The target was the BppU N-terminal domain-containing protein from Halorubrum.

Target sequence: MAVELTNTDDQARTFHLALETESGMLDWQSHRTDAGVTERVTITPSGDASPVALHGSVEEFAGSVNILGVDDLDEDYCLRFNFWYEHPADERPQLAQVTDIEC

Starting nanobody, numbered sequentially along the chain: QVQLQESGGGLVQTGGSLRLSCKASGRTSSIIAMAWSRQAPGKQREFVASIIVFIGMTYYSGSVKGRFTVSRDNAKETVYLQMNDLKPEDSAVYYCAANTRFGRVTRLEYYDYWGRGTQVTVSS

Predicted starting complex, target first:
């Protein structure tokens, strides 16, 4: 599964991510993203358990998004997410699943 | 649903210390962040401290920074507020809160679940 990290801030920021599966939470990953950079990271589940949620944090923002469409899309689609950080914050950094899926 | 129960409030003298606890129960695996707030009589509820549960990052209001420490016991689903060098202006009802949605962990409006509160009274 792929996560697009977008840092529009004027400082480097570290994004923290963890995938939750039916069998539990995978290890947290940290990705330092330079000012003004968008980067794509891949999270590979290490088991057979289905993805359930993606958890994320950046600076003082944190939360999760439930993963949808796994049973319907696992043959023809990738799971994709945007994780967005902006400064001077409009105070709405986001973590969301992308429904427009091209692998 | 998440349920929160505060404990550890009481009467303490100026310069003293007190440790508050907040135990979470219910769907605790969905909790991403926990926070402490306080409300003194005649005042608005204010942010005190928060912790992003999984990575242990902590945030403090300016009025308590350096005196208060928020921490988590991973095994007990419990968050603590260690309050040192207490002052009369720290007297308030202290509330625990939890966040399960994406948001700013220092803003009280992002917290969906709240405890009933515990009274802290600091005498001169």
């Amino acid at each position: 599964m792929a996560v697009e990290l977008t840092n529009t801030d004027d400082q480097a920021r570290t994004f923290h991510l963890a995938l939750e599966t039916e069998s539990g939470m995978l290890d947290w990953q940290s990705h330092r993203t330079d000012a003004g950079v968008t980067e794509r990271v891949t999270i590979t589940p290490s088991g057979d358990a289905s993805p359930v949620a993606l958890h994320g944090s950046v600076e003082e923002f944190a939360g999760s998004v439930n993963i949808l469409g796994v049973d319907d899309l696992d043959e023809d689609y990738c799971l994709r997410f945007n994780f967005w950080y902006e400064h001077p914050a409009d105070e709405r950094p986001q973590l969301a699943q992308v429904t427009d899926i091209e692998c | 649903q998440v349920q929160l129960q505060e404990s550890g409030g009481g009467l303490v003298q100026t310069g003293g210390s007190l440790r508050l606890s907040c135990k979470a129960s219910g769907r605790t695996s969905s909790i991403i962040a926990m926070a402490w707030s306080r409300q003194a009589p005649g005042k608005q509820r204010e942010f005190v401290a928060s912790i992003i549960v999984f990575i242990g990052m902590t945030y403090y209001s300016g009025s308590v920074k350096g005196r208060f420490t928020v921490s988590r016991d991973n095994a007990k689903e419990t968050v603590y507020l260690q309050m040192n060098d207490l002052k009369p202006e720290d007297s308030a009802v202290y509330y625990c809160a939890a966040n399960t949605r994406f948001g700013r962990v220092t803003r009280l409006e992002y917290y969906d679940y709240w405890g009933r509160g515990t009274q802290v009274t600091v005498s001169s």

All structures and effects on affinity described here were computed, and none was confirmed by experiment.

The first trial combined Ile55 to Met, Tyr59 to Arg, Phe102 to Ser and Gly103 to Arg, and was expected to reduce affinity sharply. In the starting template, CDR3 residue Phe102 lay against a largely hydrophobic target patch including Phe61, Phe83, Pro93 and Leu95, while Gly103 paired with the backbone of target Ala62. In CDR2, Ile55 touched the target's His16 and Trp28, and Tyr59 hydrogen-bonded to its backbone at Glu59 and Glu60. The variant could not be placed reliably, and no single mutation could be blamed.

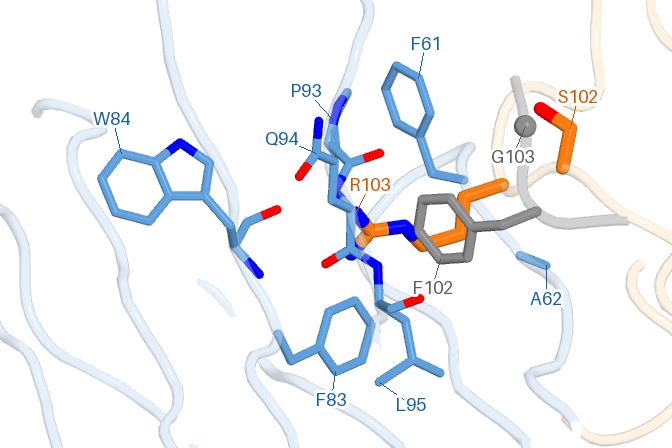
Phe102 to Ser and Gly103 to Arg, overlaid on the template's pose near target Phe61, Ala62 and Phe83, with old side chains gray, new ones orange and target residues blue. Each close-up shows one of several predicted models, with close polar atoms joined by dashes; the description keeps to bonds found in a majority of the models.

In the second trial, Ile32 to His and Tyr110 to Asp were together expected to enhance affinity. His32 in CDR1 preserved the isoleucine's packing on target His55, Ala62 and Gly63 and added a hydrogen bond to Ser64. Asp110 in CDR3 formed a salt bridge with target Arg92, where the tyrosine had made no lasting contact. Either polar interaction might have contributed, and both mutations entered the template.

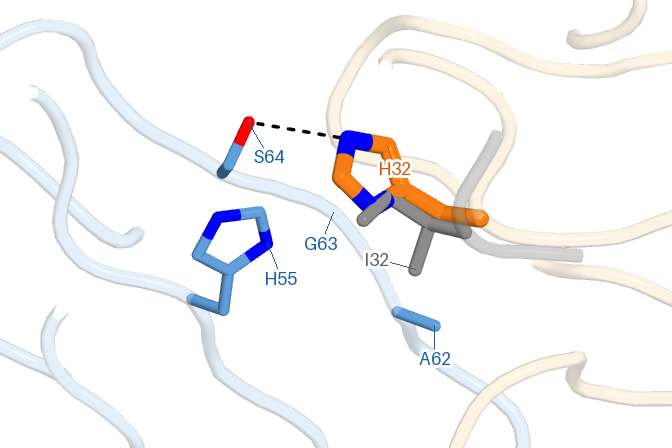
Ile32 to His beside target His55, Ala62, Gly63 and Ser64.

Phe102 to Tyr, the third trial, was expected to reduce affinity. The phenylalanine had nestled among target Phe61, Phe83, Pro93 and Leu95, whereas the tyrosine variant had no dependable pose. Since only a hydroxyl was added, the patch probably lacked room or a bonding partner for it.

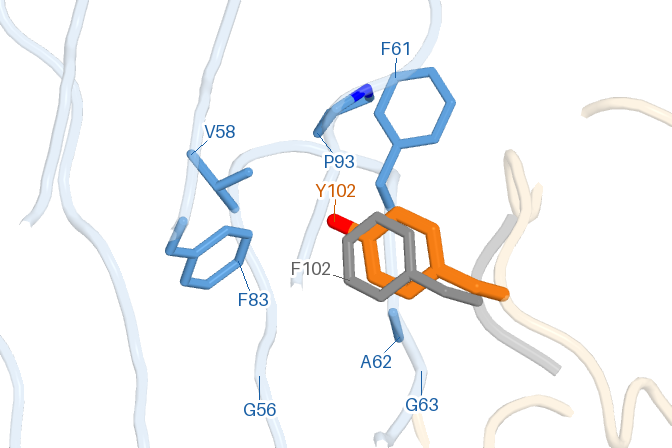
Phe102 to Tyr with target Phe61, Ala62, Phe83 and Pro93.

The fourth trial, Ile55 to Pro, gave an expected enhancement of affinity and was carried forward. Proline touched target His16 as isoleucine had, but its neighbor Phe54 now also packed on His16 and made a backbone hydrogen bond to target Ser57. Binder Arg27 gained a salt bridge with target Glu20. Proline restricts the backbone, so it may have held CDR2 in a shape that presented Phe54 better.

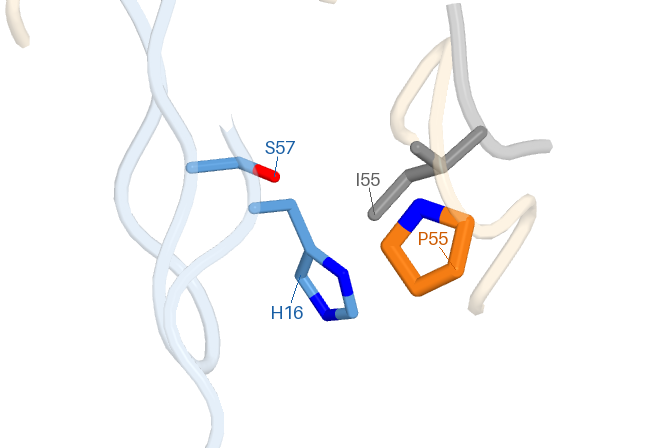
Ile55 to Pro near target His16 and Ser57.

For the fifth trial, comprising Pro55 to Asn, Met57 to Ala, Thr58 to Ala and Asn99 to Gln, reduced affinity was expected. Asn55 gave up the contact with target His16, and Phe54 merely rested on target Ser57 instead of hydrogen-bonding to it. Binder positions 57 and 58 made no persistent contact before or after, and position 99 still only grazed target Ala62. Removing the proline was a plausible cause, though it was not isolated.

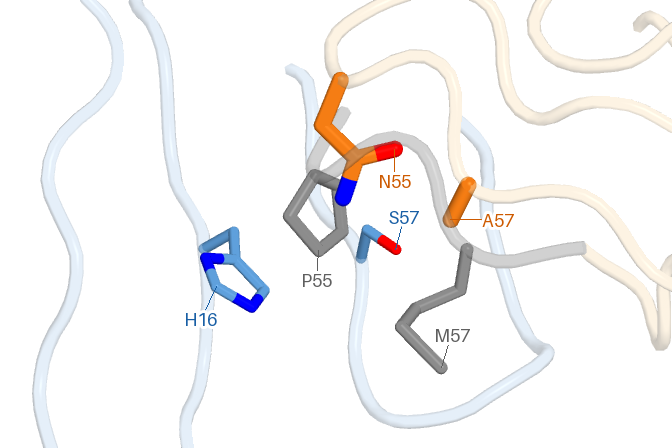
Pro55 to Asn and Met57 to Ala with target His16 and Ser57.

The sixth trial changed Val105 to Leu in CDR3 and was expected to reduce affinity. Leucine kept the backbone pairing and packing with target Glu60 and also reached Ala62, but the bonds from binder Thr106 to target Glu60 and binder Arg27 to target Glu20 disappeared. Valine's branched shape favors an extended backbone and may have suited this strand-like pairing better.

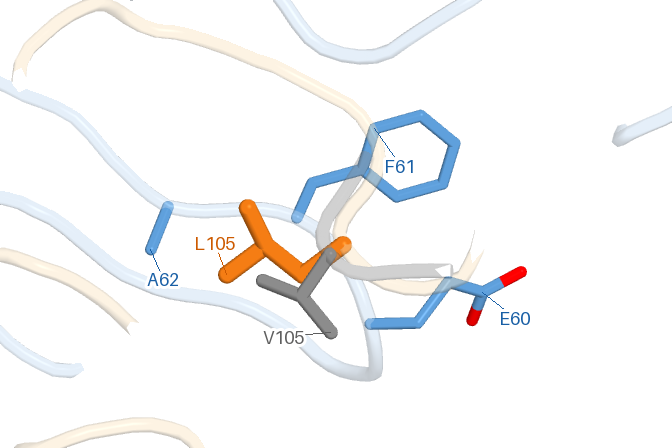
Val105 to Leu beside target Glu60, Phe61 and Ala62.

With Ser29 to Gly, the seventh trial, affinity was expected to stay about the same. This CDR1 serine had only brushed target Glu20 and His55, and glycine still brushed His55. The hydrogen bond between binder Thr106 and target Glu60 was again absent, suggesting that it mattered little by itself. The template retained serine.

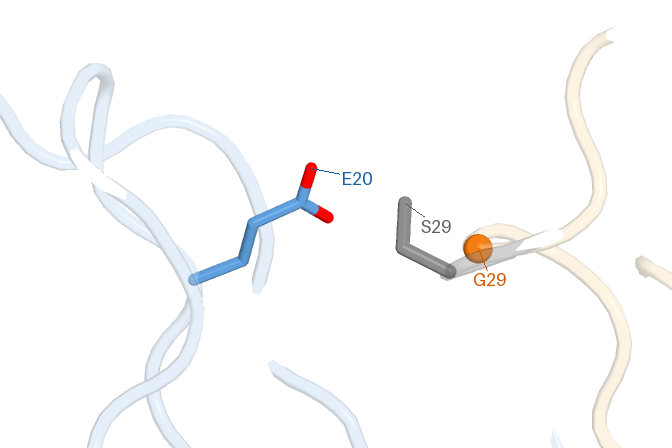
Ser29 to Gly near target Glu20.

A large reduction in affinity was expected from the eighth trial, Pro55 to Leu. Leucine touched target Trp28 as well as His16, and binder Met57 also came against His16. However, Phe54 lost its packing on His16 and its backbone bond to target Ser57, and the Arg27 salt bridge broke. The interactions that had arrived with proline thus left with it, supporting the idea that loop shape mattered more here than hydrophobic bulk.

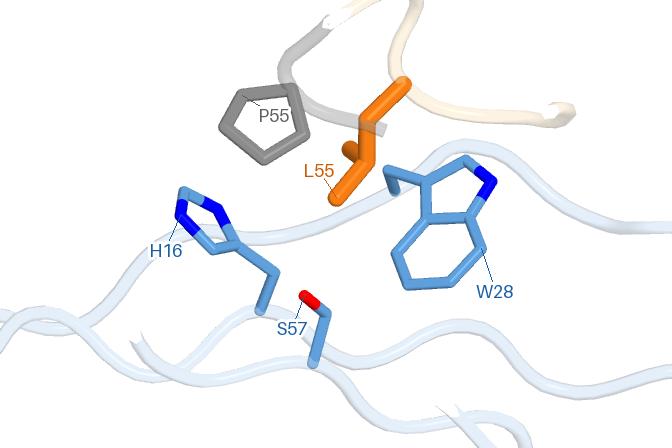
Pro55 to Leu with target His16, Trp28 and Ser57.

The ninth trial, Gly103 to Pro, was expected to reduce affinity greatly. Proline retained a backbone bond to target Ala62 and added packing on Phe61, but the adjacent Arg104 lost its packing and salt bridge with target Glu60, and Arg27 parted from target Glu20. This part of CDR3 probably needed the backbone freedom or small size of glycine.

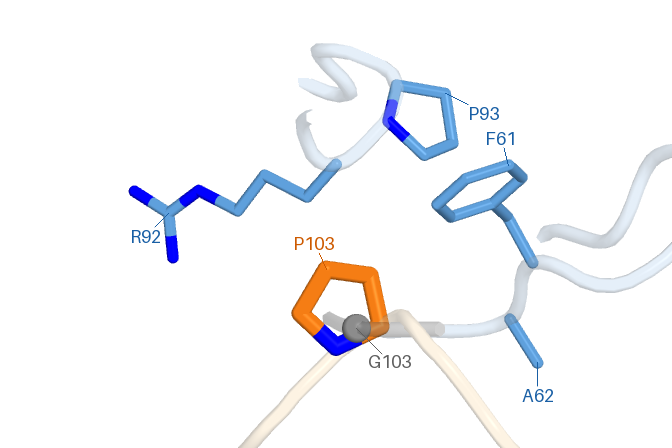
Gly103 to Pro beside target Phe61, Ala62, Arg92 and Pro93.

Arg27 to Ser and Phe54 to Asn made up the tenth trial, which was expected to reduce affinity. Ser27 could not replace the salt bridge to target Glu20. Asn54 kept the contact with target Trp28 and the backbone bond to Ser57 but no longer packed on His16. The lost charge pair and the lost aromatic surface could each have played a part.

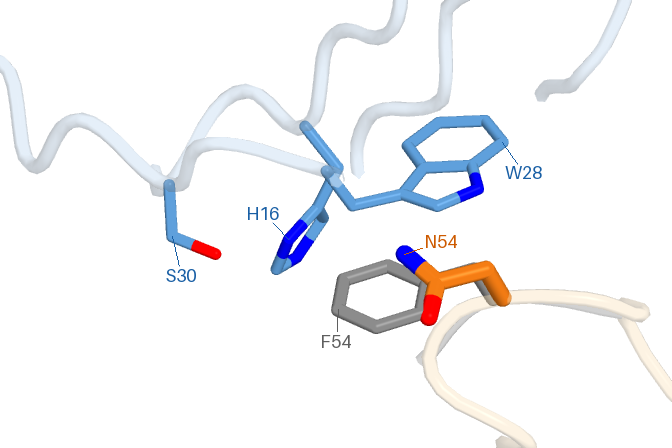
Phe54 to Asn with target His16, Trp28 and Ser30.

In the eleventh trial, Pro55 to Leu with Phe102 to Ile was expected to reduce affinity severely. The template's Pro55 had touched target His16 and its Phe102 had covered the patch around target Phe61 and Phe83, but the variant yielded no trustworthy pose. Leu55 had already been very unfavorable alone, so the cost of exchanging the flat ring for a branched chain remained uncertain.

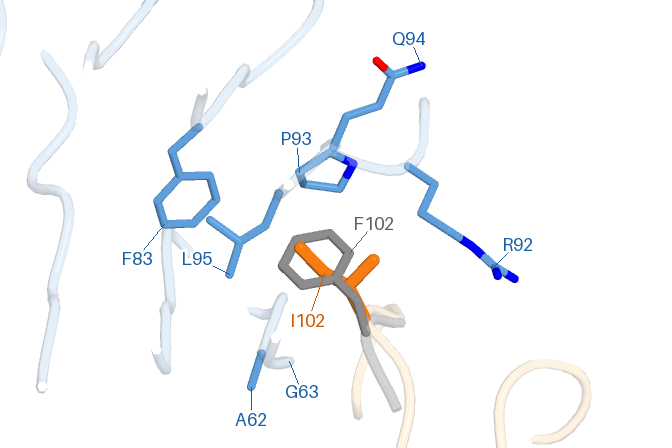
Phe102 to Ile among target Ala62, Phe83, Pro93 and Leu95.

The twelfth trial introduced Ser30 to Arg, Phe54 to Asn, Pro55 to Leu and Val105 to Ile, and a steep reduction in affinity was expected. Arg30, replacing a serine that had scarcely met the target, formed a salt bridge with target Glu20 and a hydrogen bond to Asn66. Ile105 engaged target Glu60 as valine had. Leu55 again touched target His16 and Trp28, while Asn54 lacked both the His16 packing and the bond to target Ser57. The new CDR1 interactions apparently could not offset the disturbed CDR2.

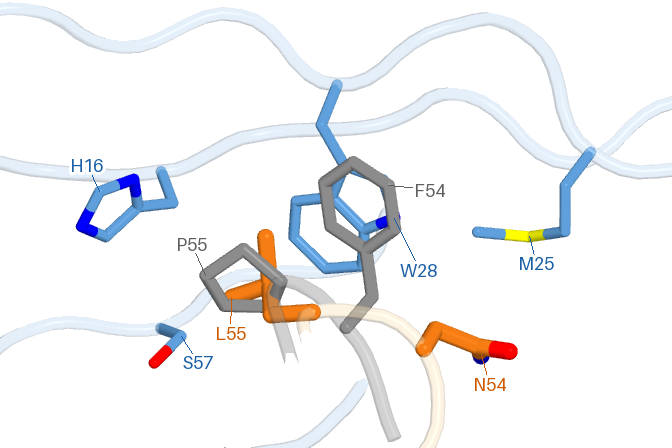
Phe54 to Asn and Pro55 to Leu near target His16, Met25, Trp28 and Ser57, with the template overlaid on the variant's pose.

Asn99 to Met, the thirteenth trial, was expected to enhance affinity and became part of the template. Asparagine at this CDR3 position had hardly reached target Ala62, whereas methionine packed against it, and Phe102 gained a backbone hydrogen bond to target Arg92. A longer, nonpolar side chain probably made a better partner for the alanine's methyl group.

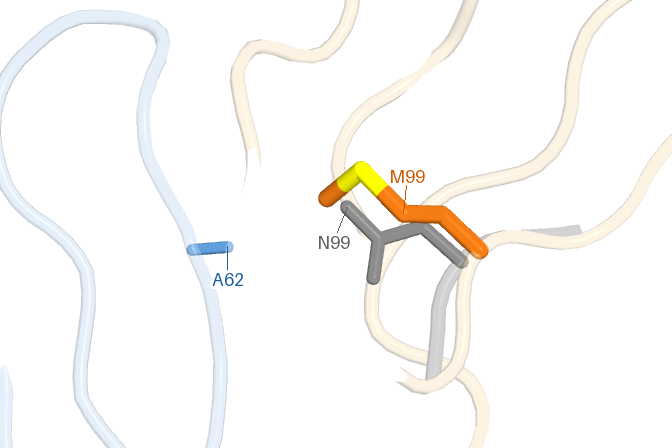
Asn99 to Met beside target Ala62.

The fourteenth trial, Phe54 to Ile, was expected to reduce affinity substantially. Isoleucine preserved the contacts with target His16, Trp28 and Ser57, although Phe102 lost its bond to target Arg92. These contacts did not explain so large an effect. A flat aromatic ring may simply have fitted the histidine and tryptophan better than an aliphatic group.

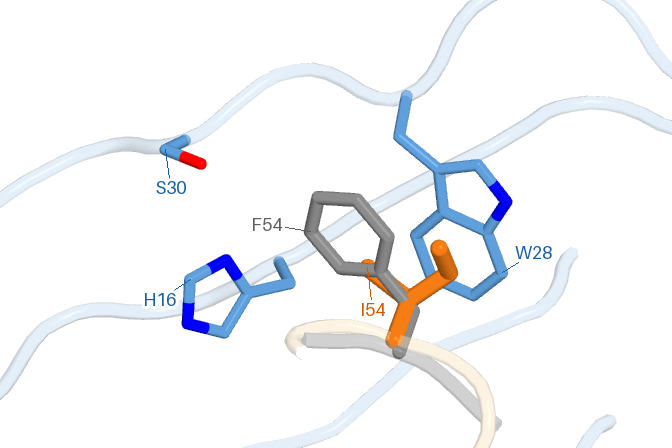
Phe54 to Ile with target His16, Trp28 and Ser30.

The fifteenth trial joined His32 to Ile, Pro55 to Asn, Thr58 to Ala and Arg101 to Ser, with little change in affinity expected. Ile32 lost the hydrogen bond to target Ser64, and Asn55 moved from target His16 to Trp28. Asn55 also hydrogen-bonded to target Ser57 in place of Phe54, which gained packing on target Leu17, Ala18 and His55. Binder positions 58 and 101 contributed little contact either way. Gains and losses may have balanced, and the template was kept.

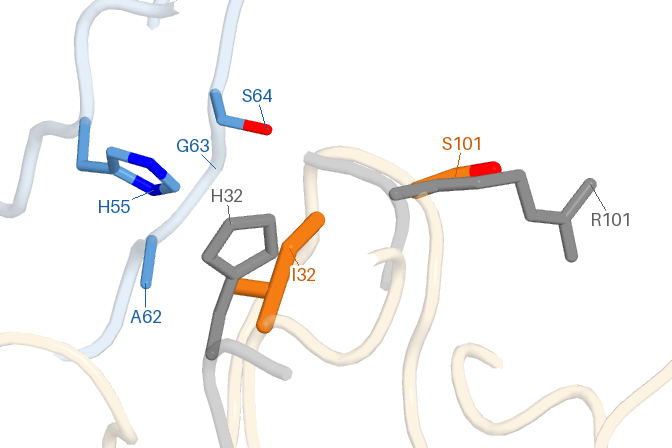
His32 to Ile and Arg101 to Ser near target His55, Ala62, Gly63 and Ser64.

Affinity was expected to be essentially unaltered by Ser29 to His in the sixteenth trial. Serine in the current template hydrogen-bonded to target Glu20, and histidine did the same, offering no evident advantage. The mutation was not adopted.

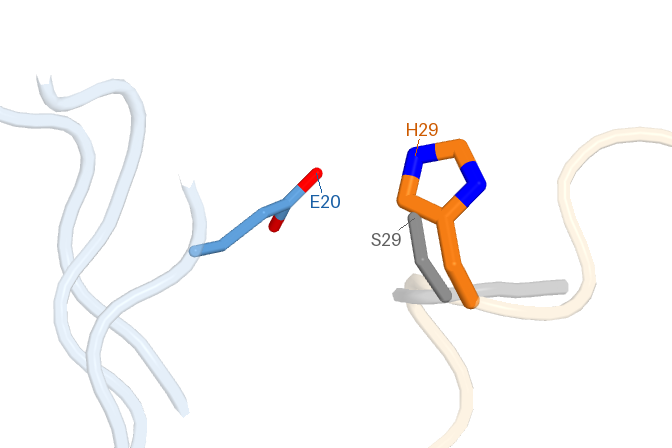
Ser29 to His beside target Glu20.

Gly103 to Ser and Arg104 to Val, the seventeenth trial, were expected to reduce affinity. Ser103 kept the backbone pairing with target Ala62, and Val104 still packed on target Glu60 and Phe61 but could not form the arginine's salt bridge with Glu60. The bonds from Phe102 to target Arg92 and Thr106 to target Glu60 also lapsed. Either the loss of glycine or the shorter side chain at 104 could have been responsible.

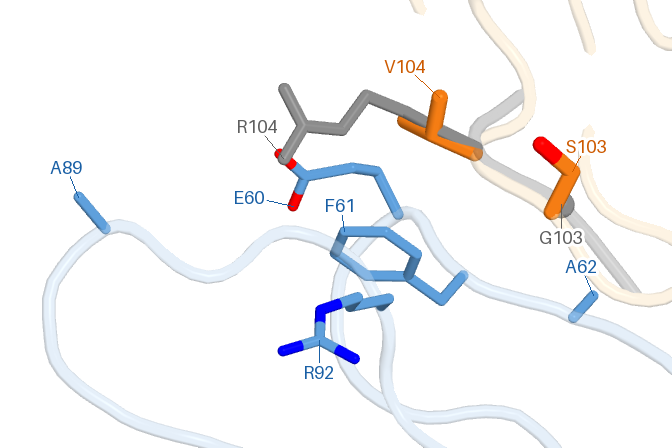
Gly103 to Ser and Arg104 to Val with target Glu60, Phe61, Ala62 and Arg92.

In the eighteenth trial, His32 to Ile, Pro55 to Asn, Met57 to Ala and Arg101 to Ser were expected to reduce affinity markedly. Ile32 again lacked the bond to target Ser64, and Ser101 stayed peripheral. This time Asn55 touched target Trp28 without bonding to Ser57, Phe54 left target His16 and Ser57 for His55 and Ala62, and Met99 lost its packing on Ala62. The variant differed from the fifteenth only in having alanine at 57 rather than 58, so these residues may have shaped CDR2 despite making no stable target contact.

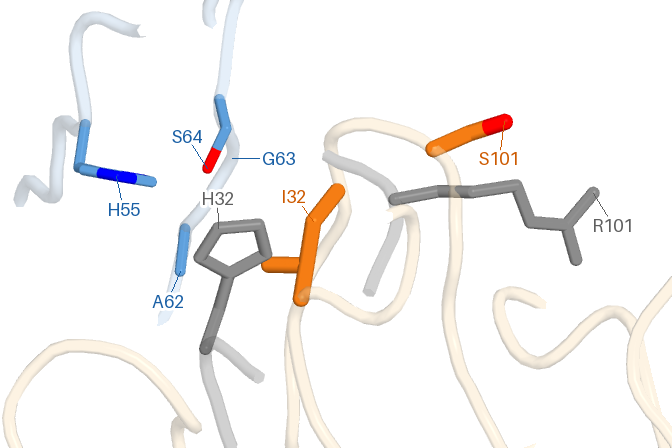
His32 to Ile and Arg101 to Ser with target His55, Ala62, Gly63 and Ser64.

The nineteenth trial combined Ser29 to Arg, Met57 to Arg, Arg101 to Glu and Arg104 to Tyr, and was expected to enhance affinity. Tyr104 gave up the salt bridge with target Glu60 but kept the packing on Glu60 and Phe61, extended it to Pro93 and hydrogen-bonded to Glu86. Arg29 traded its bond to target Glu20 for glancing contacts, Arg57 skimmed target Glu59, and Glu101 remained marginal. Phe102 lost its contacts with target Phe83 and Arg92. The tyrosine offered the most visible explanation, but was not tested alone. All four mutations were retained.

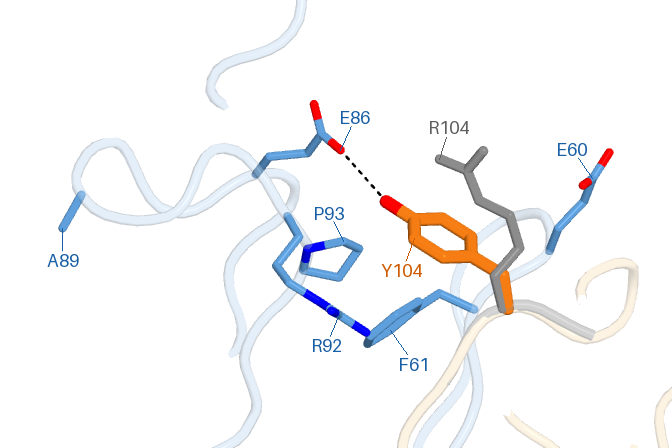
Arg104 to Tyr among target Glu60, Phe61, Glu86 and Pro93.

This variant was the best overall, with a confidently modelled interface and an expected affinity far above that of the starting nanobody.

Final sequence: QVQLQESGGGLVQTGGSLRLSCKASGRTRSIHAMAWSRQAPGKQREFVASIIVFPGRTYYSGSVKGRFTVSRDNAKETVYLQMNDLKPEDSAVYYCAAMTEFGYVTRLEDYDYWGRGTQVTVSS

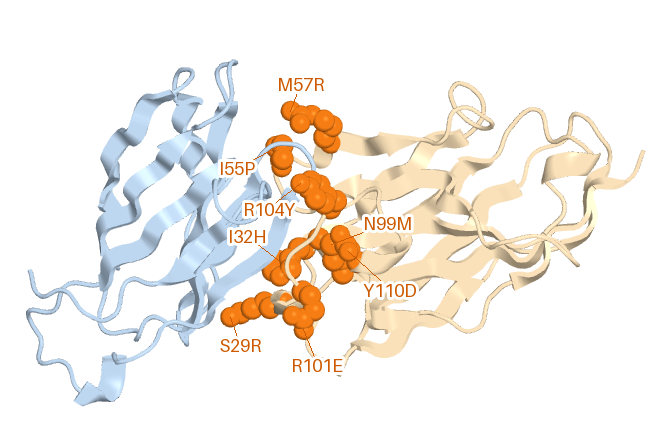
The final complex, with the target pale blue, the binder pale orange and side chains that differ from the start as orange spheres.

Overall, the predictions favored a binder that gripped the target stretch from Glu60 to Ser64. CDR3 paired with this backbone through Gly103 and Val105, with glycine preferred at 103 and valine over leucine at 105. Phenylalanine at 102 covered the nonpolar surface around target Phe61 and Leu95, and methionine at 99 packed on target Ala62. Histidine at 32 and tyrosine at 104 combined packing with hydrogen bonds to target Ser64 and Glu86, respectively, although each was favored only alongside other mutations. At a second site, around target His16, Trp28 and Ser57, the predictions preferred an aromatic ring at binder position 54 followed by proline at 55. Position 29 tolerated varied side chains.

The clearest changes to avoid were a hydroxyl on the ring at 102, proline at 103, isoleucine at 54 and leucine at 55. Additional contacts at a mutated position did not improve predicted affinity when they came with the loss of neighboring interactions.